# A minibinder against a YdhG-like domain: the interface, residue by residue

A lysine on a target loop is the landmark of this site, offering a binder a positive charge, a long hydrocarbon stem and a backbone to hydrogen-bond with. The target is a YdhG-like domain-containing protein from Actinomycetota, and the binder is a 91-residue helical miniprotein. All structures and binding effects here are computed, not measured.

Target sequence: MLDSPQAYLDAAPDAGRPWLEEFWAHVHDRCPGLELTMFRSTPMFKFADSYLKGYVMMTAAKAHFSVHAIDFDLVQQTREEIPGAFGGKGSVSVKYANEAAKPVLRAFVDEVLTRRGMI

Starting binder: NRKEKIKNELKNYLLLYLKYKPLMDPEEAKTFENILKQAFGGLTVEDFIEKAGKGEYDEVSKEKFDPNTELFYLLIILMLIELISKAKARQ

Binder helix 4 runs from the target's polar strand residues S66, H68 and S93, across an aromatic patch of F39, Y51 and Y55, to S50. Helix 2 lies against target L52, I70 and F72, while binder loops meet the lysine, K89. Both chains start with an F72. Each mutant is compared with the working design, the best so far, which is initially the starting binder.

## The K89 loop and the aromatic patch

Carrying R2->W and Y73->E, the binder is predicted to interact more weakly than the working design. Binder position 2, in helix 1, has no stable contact with either side chain. In helix 4, Y73 grazes target K89, and E73 fails to engage it despite the complementary charge. New hydrogen bonds from binder D66 to the target's G88 backbone and from binder N68 to target S91 do not compensate. The contacts leave the loss unexplained, and both substitutions are dropped.

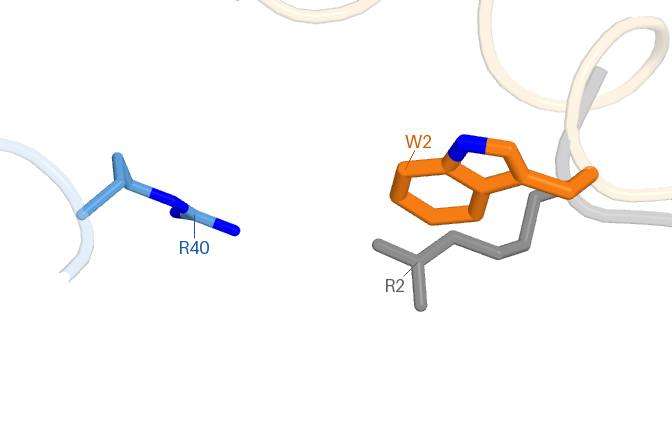
Binder R2->W with target R40, showing the old side chain in gray, the new one in orange and the target in blue. Throughout, dashed lines are the polar contacts of just the one model drawn; the text follows the consensus of the predictions, so the two can differ.

Introducing F40->N and L75->A is expected to leave binding about intact. Binder loop residue 40 trades packing on target K89 for a hydrogen bond to it. In the middle of helix 4, A75 still touches target F39 and Y55 but no longer reaches M44 or Y51. New packing elsewhere, including binder L71 on target T42, may offset this. Neither substitution is kept.

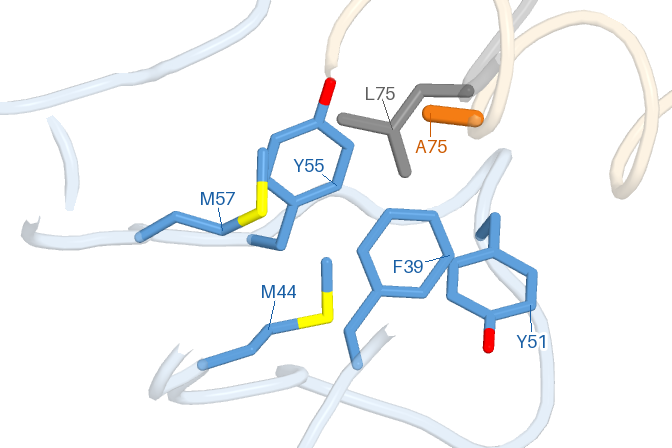
Binder L75->A with target F39, M44, Y51, Y55 and M57.

With F40->E and L75->K in place, the binder plausibly binds worse, according to the prediction. E40 only brushes target K89. K75 lies among target F39, M44, Y55 and M57, without leucine's contact to Y51. Burying a charge there is a likely cost, though the paired substitution prevents firm blame. The working design stands.

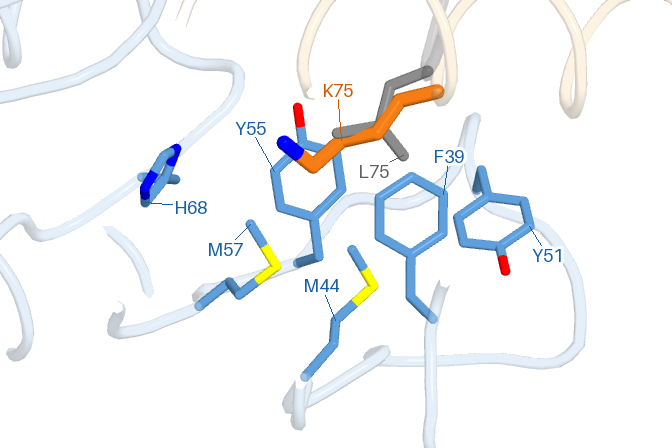
Binder L75->K with target F39, M44, Y51, Y55 and M57.

As a result of F40->W and N68->H, predicted affinity is neither appreciably gained nor lost. The larger W40 makes only marginal contact with target K89. Early in helix 4, binder H68 gives up asparagine's hydrogen bonds to target S66 and S93, bonds to S91 instead, and rests against target H68 and G88. One polar arrangement seems to replace another, and the pair is set aside.

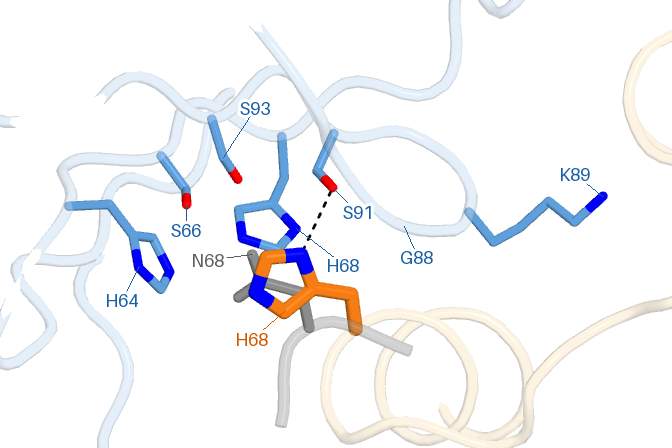
Binder N68->H with target S66, H68, G88, S91 and S93.

## The edges of the site

For E82->Y, the computed change in binding is negligible. Late in helix 4, binder E82 hydrogen-bonds to target S50 and the backbone of Y51, a natural fit for a carboxylate at the start of a helix. Tyrosine loses both bonds but still leans on S50, which may compensate. E82 stays.

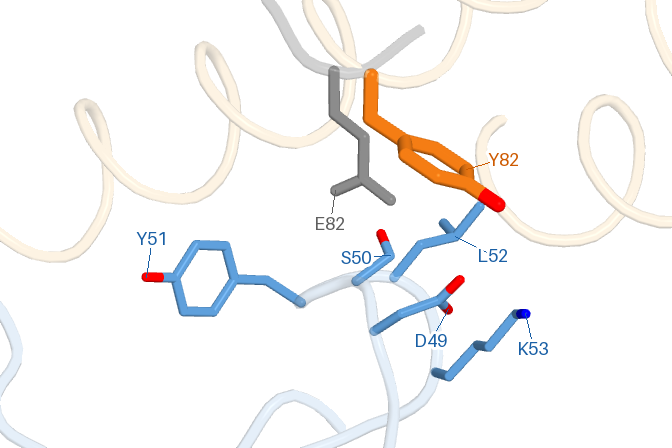
Binder E82->Y with target D49, S50, Y51 and L52.

Carrying E82->V, the binder forms a weaker modelled interaction than the working design. The short, branched valine loses both the hydrogen bonds and the packing on target S50. It is also a relatively poor helix former, so the cost may lie partly within the binder. It is not retained.

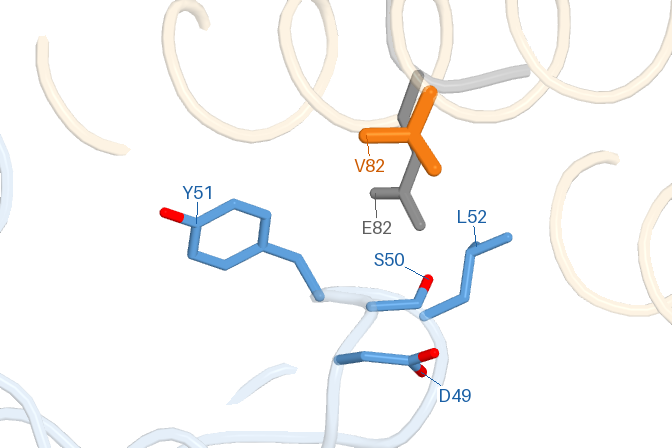
Binder E82->V with target D49, S50, Y51 and L52.

Introducing E63->Y leaves predicted binding much as it is. Binder loop residue E63 forms a salt bridge with target K89, whereas tyrosine hydrogen-bonds to K89 and lies against both it and G88. Binder A39 loses its backbone bond to target K89, and binder M79 its contact with target I70. The salt bridge appears replaceable, but the working design keeps it.

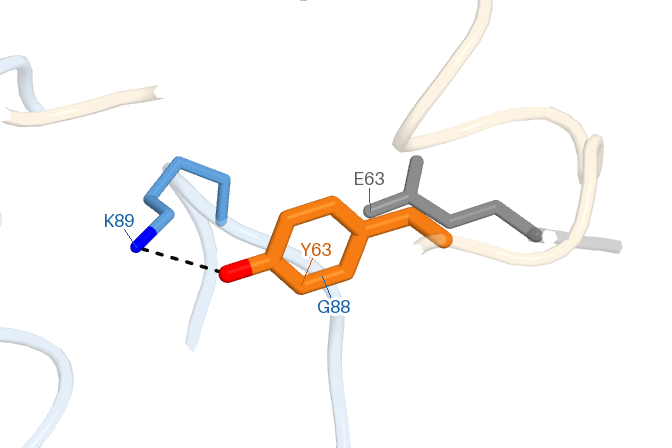
Binder E63->Y with target G88 and K89.

With M79->R in place, the binder is expected to bind about as well. M79, in helix 4, nestles among target Y51, L52 and I70. Arginine finds no lasting partner, and the binder docks differently. The tie therefore does not show that this hydrophobic spot accepts a charge. M79 stays.

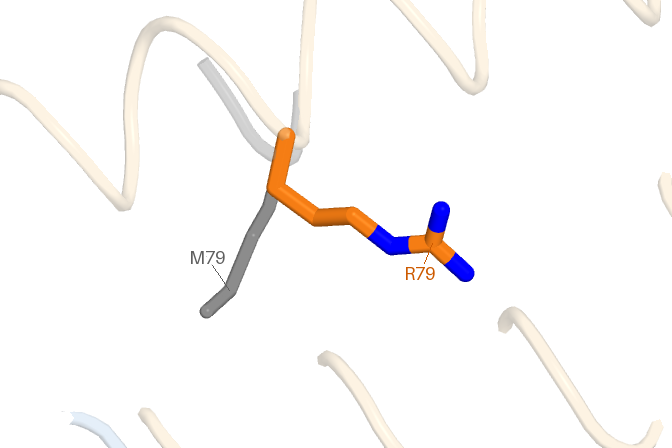
Binder M79->R, with the old binder laid onto the new pose.

As a result of F32->I, modelled affinity hardly moves. Either side chain reaches from helix 2 to target L52, suggesting that this contact needs no aromatic ring. Binder L71 picks up target M57, while binder A39 loses target F72. The substitution is not carried forward.

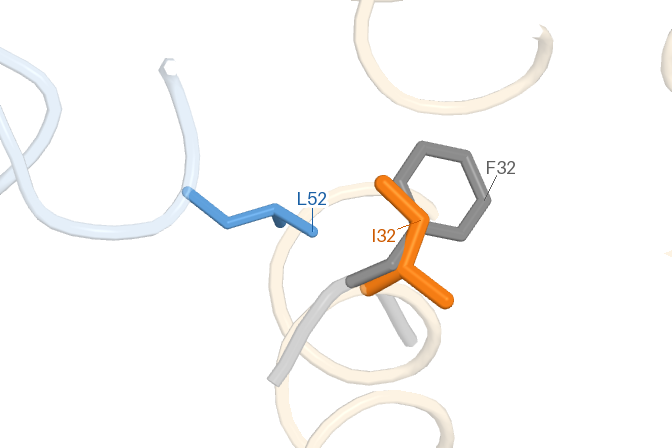
Binder F32->I with target L52.

## The strand face and its neighbours

For L71->N with L74->K, the computed change is a decrease in binding. In helix 4, N71 keeps little of leucine's contact with target F39, and K74 lies against the like-charged target R40. Binder N68, L75 and M79 also lose contacts with target S66, M44 and I70, respectively. Poorer cover of F39 and charge repulsion are both plausible causes. Both substitutions are dropped.

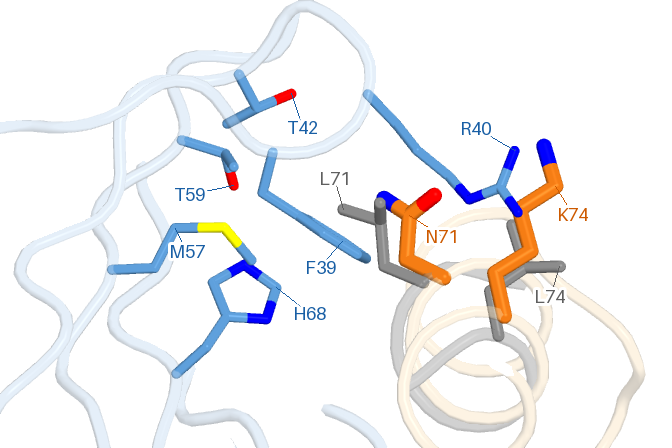
Binder L71->N and L74->K with target F39, R40, T42 and M57.

Carrying N68->M, the binder roughly matches the working design in predicted strength. Methionine cannot reproduce the hydrogen bonds to target S66 and S93, but it stays against target H68, and binder L71 gains contact with target R40. Those bonds seem dispensable, although N68 is retained.

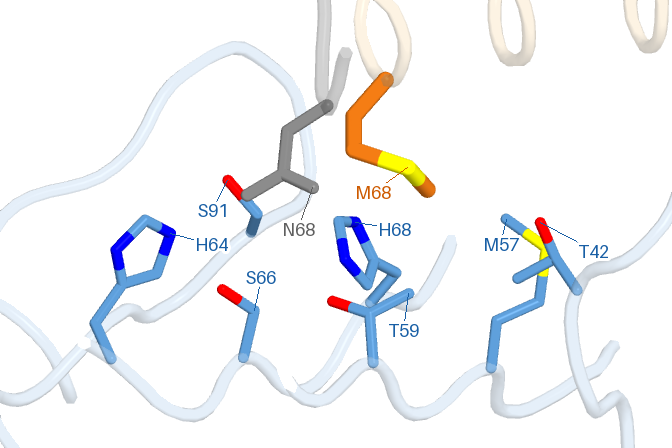
Binder N68->M with target T59, H64, S66, H68 and S91.

Introducing M79->Q is predicted to lower binding. Glutamine is similar in length but touches only target L52, losing Y51 and I70. Binder A39 and F72 also lose contacts with target K89, as does binder L75 with target M44. In this pose, a polar amide probably suits the hydrophobic surface less well. The working design is unchanged.

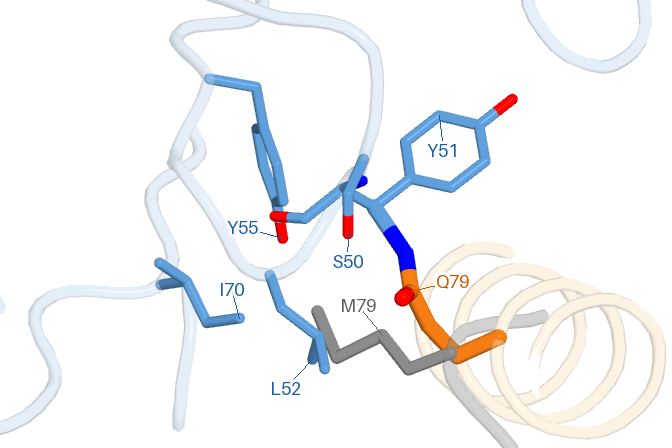
Binder M79->Q with target Y51, L52, Y55 and I70.

With N68->Y and F72->Q in place, the modelled binder holds the target about equally well. Y68 stays on target H68 and reaches new hydrogen-bond partners, T59 and H64. Binder Q72 leaves target K89, bonds to Y55 and touches target F72 and G90. The new polar contacts may balance those lost. Neither substitution is adopted.

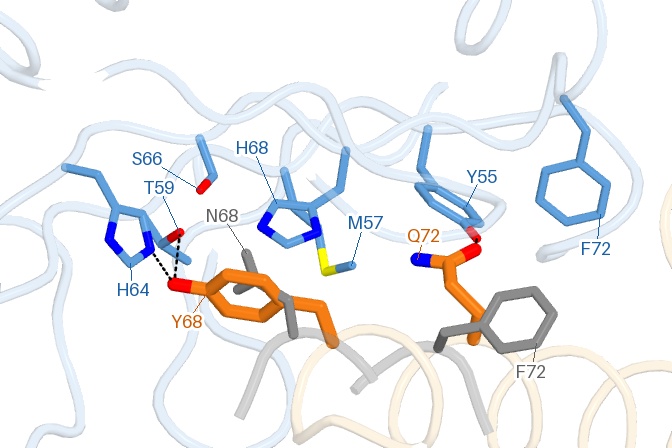
Binder N68->Y and F72->Q with target Y55, T59, H64, H68 and F72.

## Helix 4 and the surrounding scaffold

As a result of F72->L, predicted affinity rises by a large margin. Leucine touches target F72 and K89, just as the binder's phenylalanine does. Around it, the backbone hydrogen bond to K89 passes from binder A39 to Q38, binder T31 meets target L52, and binder N68 meets target S91. The smaller hydrophobic side chain may let both helices settle more comfortably. This mutant becomes the working design.

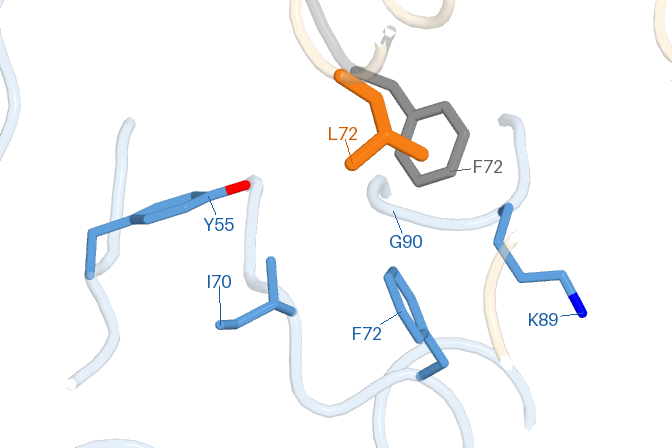
Binder F72->L with target Y55, I70, F72, K89 and G90.

For L74->Q with L75->V, the computed change is an increase in binding. Where binder L74 only skims target F39, Q74 rests against both F39 and R40. V75 holds target F39, Y51 and Y55 but releases M44, and binder M79 loses target I70. A neutral, polar side chain may suit the border between an aromatic ring and an arginine, but neither substitution is tested alone. Both join L72 in the working design.

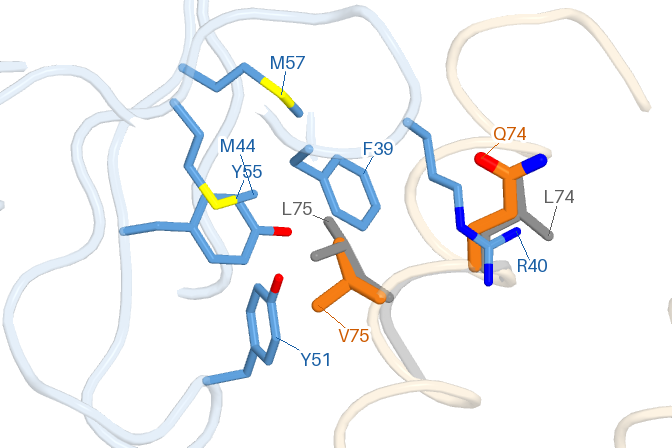
Binder L74->Q and L75->V with target F39, R40, M44, Y51 and Y55.

Carrying K7->L, the binder forms a stronger predicted interaction than the working design. Neither side chain at this helix 1 position engages the target, and the only contact change is that binder E63 leaves target G88. The contacts do not explain the gain, though leucine might stabilise the binder's own fold. L7 is carried forward.

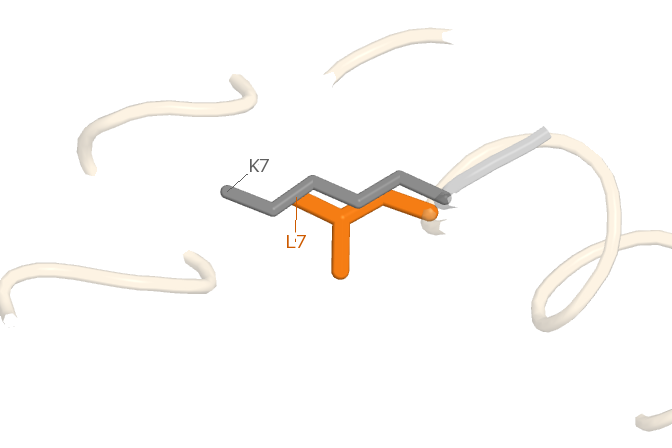
Binder K7->L, with no target residue close enough to draw.

Introducing E82->A is expected to leave binding essentially intact, even though the contacts with target S50 and Y51 vanish. Valine loses the same contacts and fares worse in the earlier background, so its branched shape or lower helix propensity is a likelier problem than the missing bonds. The working design keeps E82.

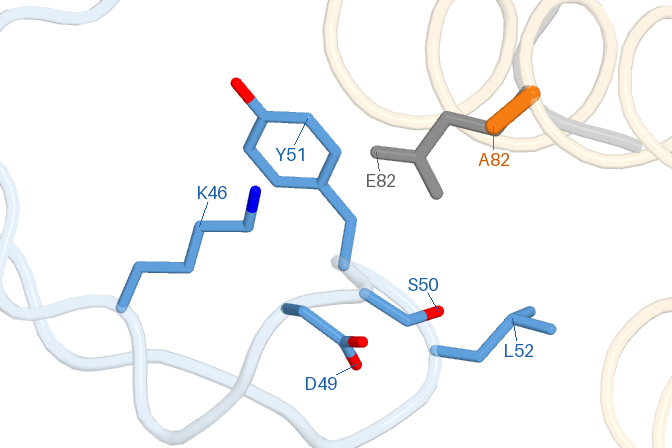
Binder E82->A with target D49, S50, Y51 and L52.

## The whole interface

The best design combines K7->L, F72->L, L74->Q and L75->V. It is predicted to bind far better than the starting binder, and its interface is modelled with confidence.

Final binder: NRKEKILNELKNYLLLYLKYKPLMDPEEAKTFENILKQAFGGLTVEDFIEKAGKGEYDEVSKEKFDPNTELLYQVIILMLIELISKAKARQ

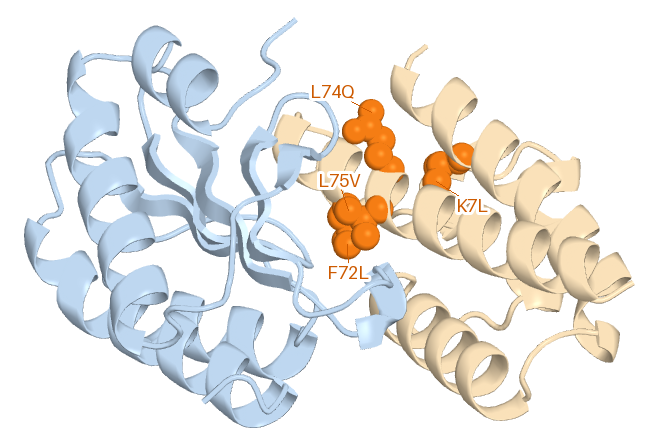
The final complex, with the target in pale blue, the binder in pale orange and side chains that differ from the start as orange spheres.

The predictions favor a hydrophobic stripe along binder helix 4. L71, V75 and L78 cover the target's aromatic patch, M79 and L83 extend that cover to target L52, and L72 meets target F72 and K89. Leucine over phenylalanine at binder position 72 is the clearest preference. Glutamine at 74 is favored together with valine at 75, as is leucine at 7, away from the interface.

The periphery is more permissive. Binder position 68 accepts varied side chains that stay against target H68, 63 takes glutamate or tyrosine, 32 takes phenylalanine or isoleucine, and 82 takes glutamate, tyrosine or alanine. The predictions argue against glutamine at 79 and valine at 82, and arginine at 79 changes the pose without benefit. Less certainly, because each comes from a paired mutant, they disfavor lysine at 75, asparagine at 71 with lysine at 74, and tryptophan at 2 with glutamate at 73.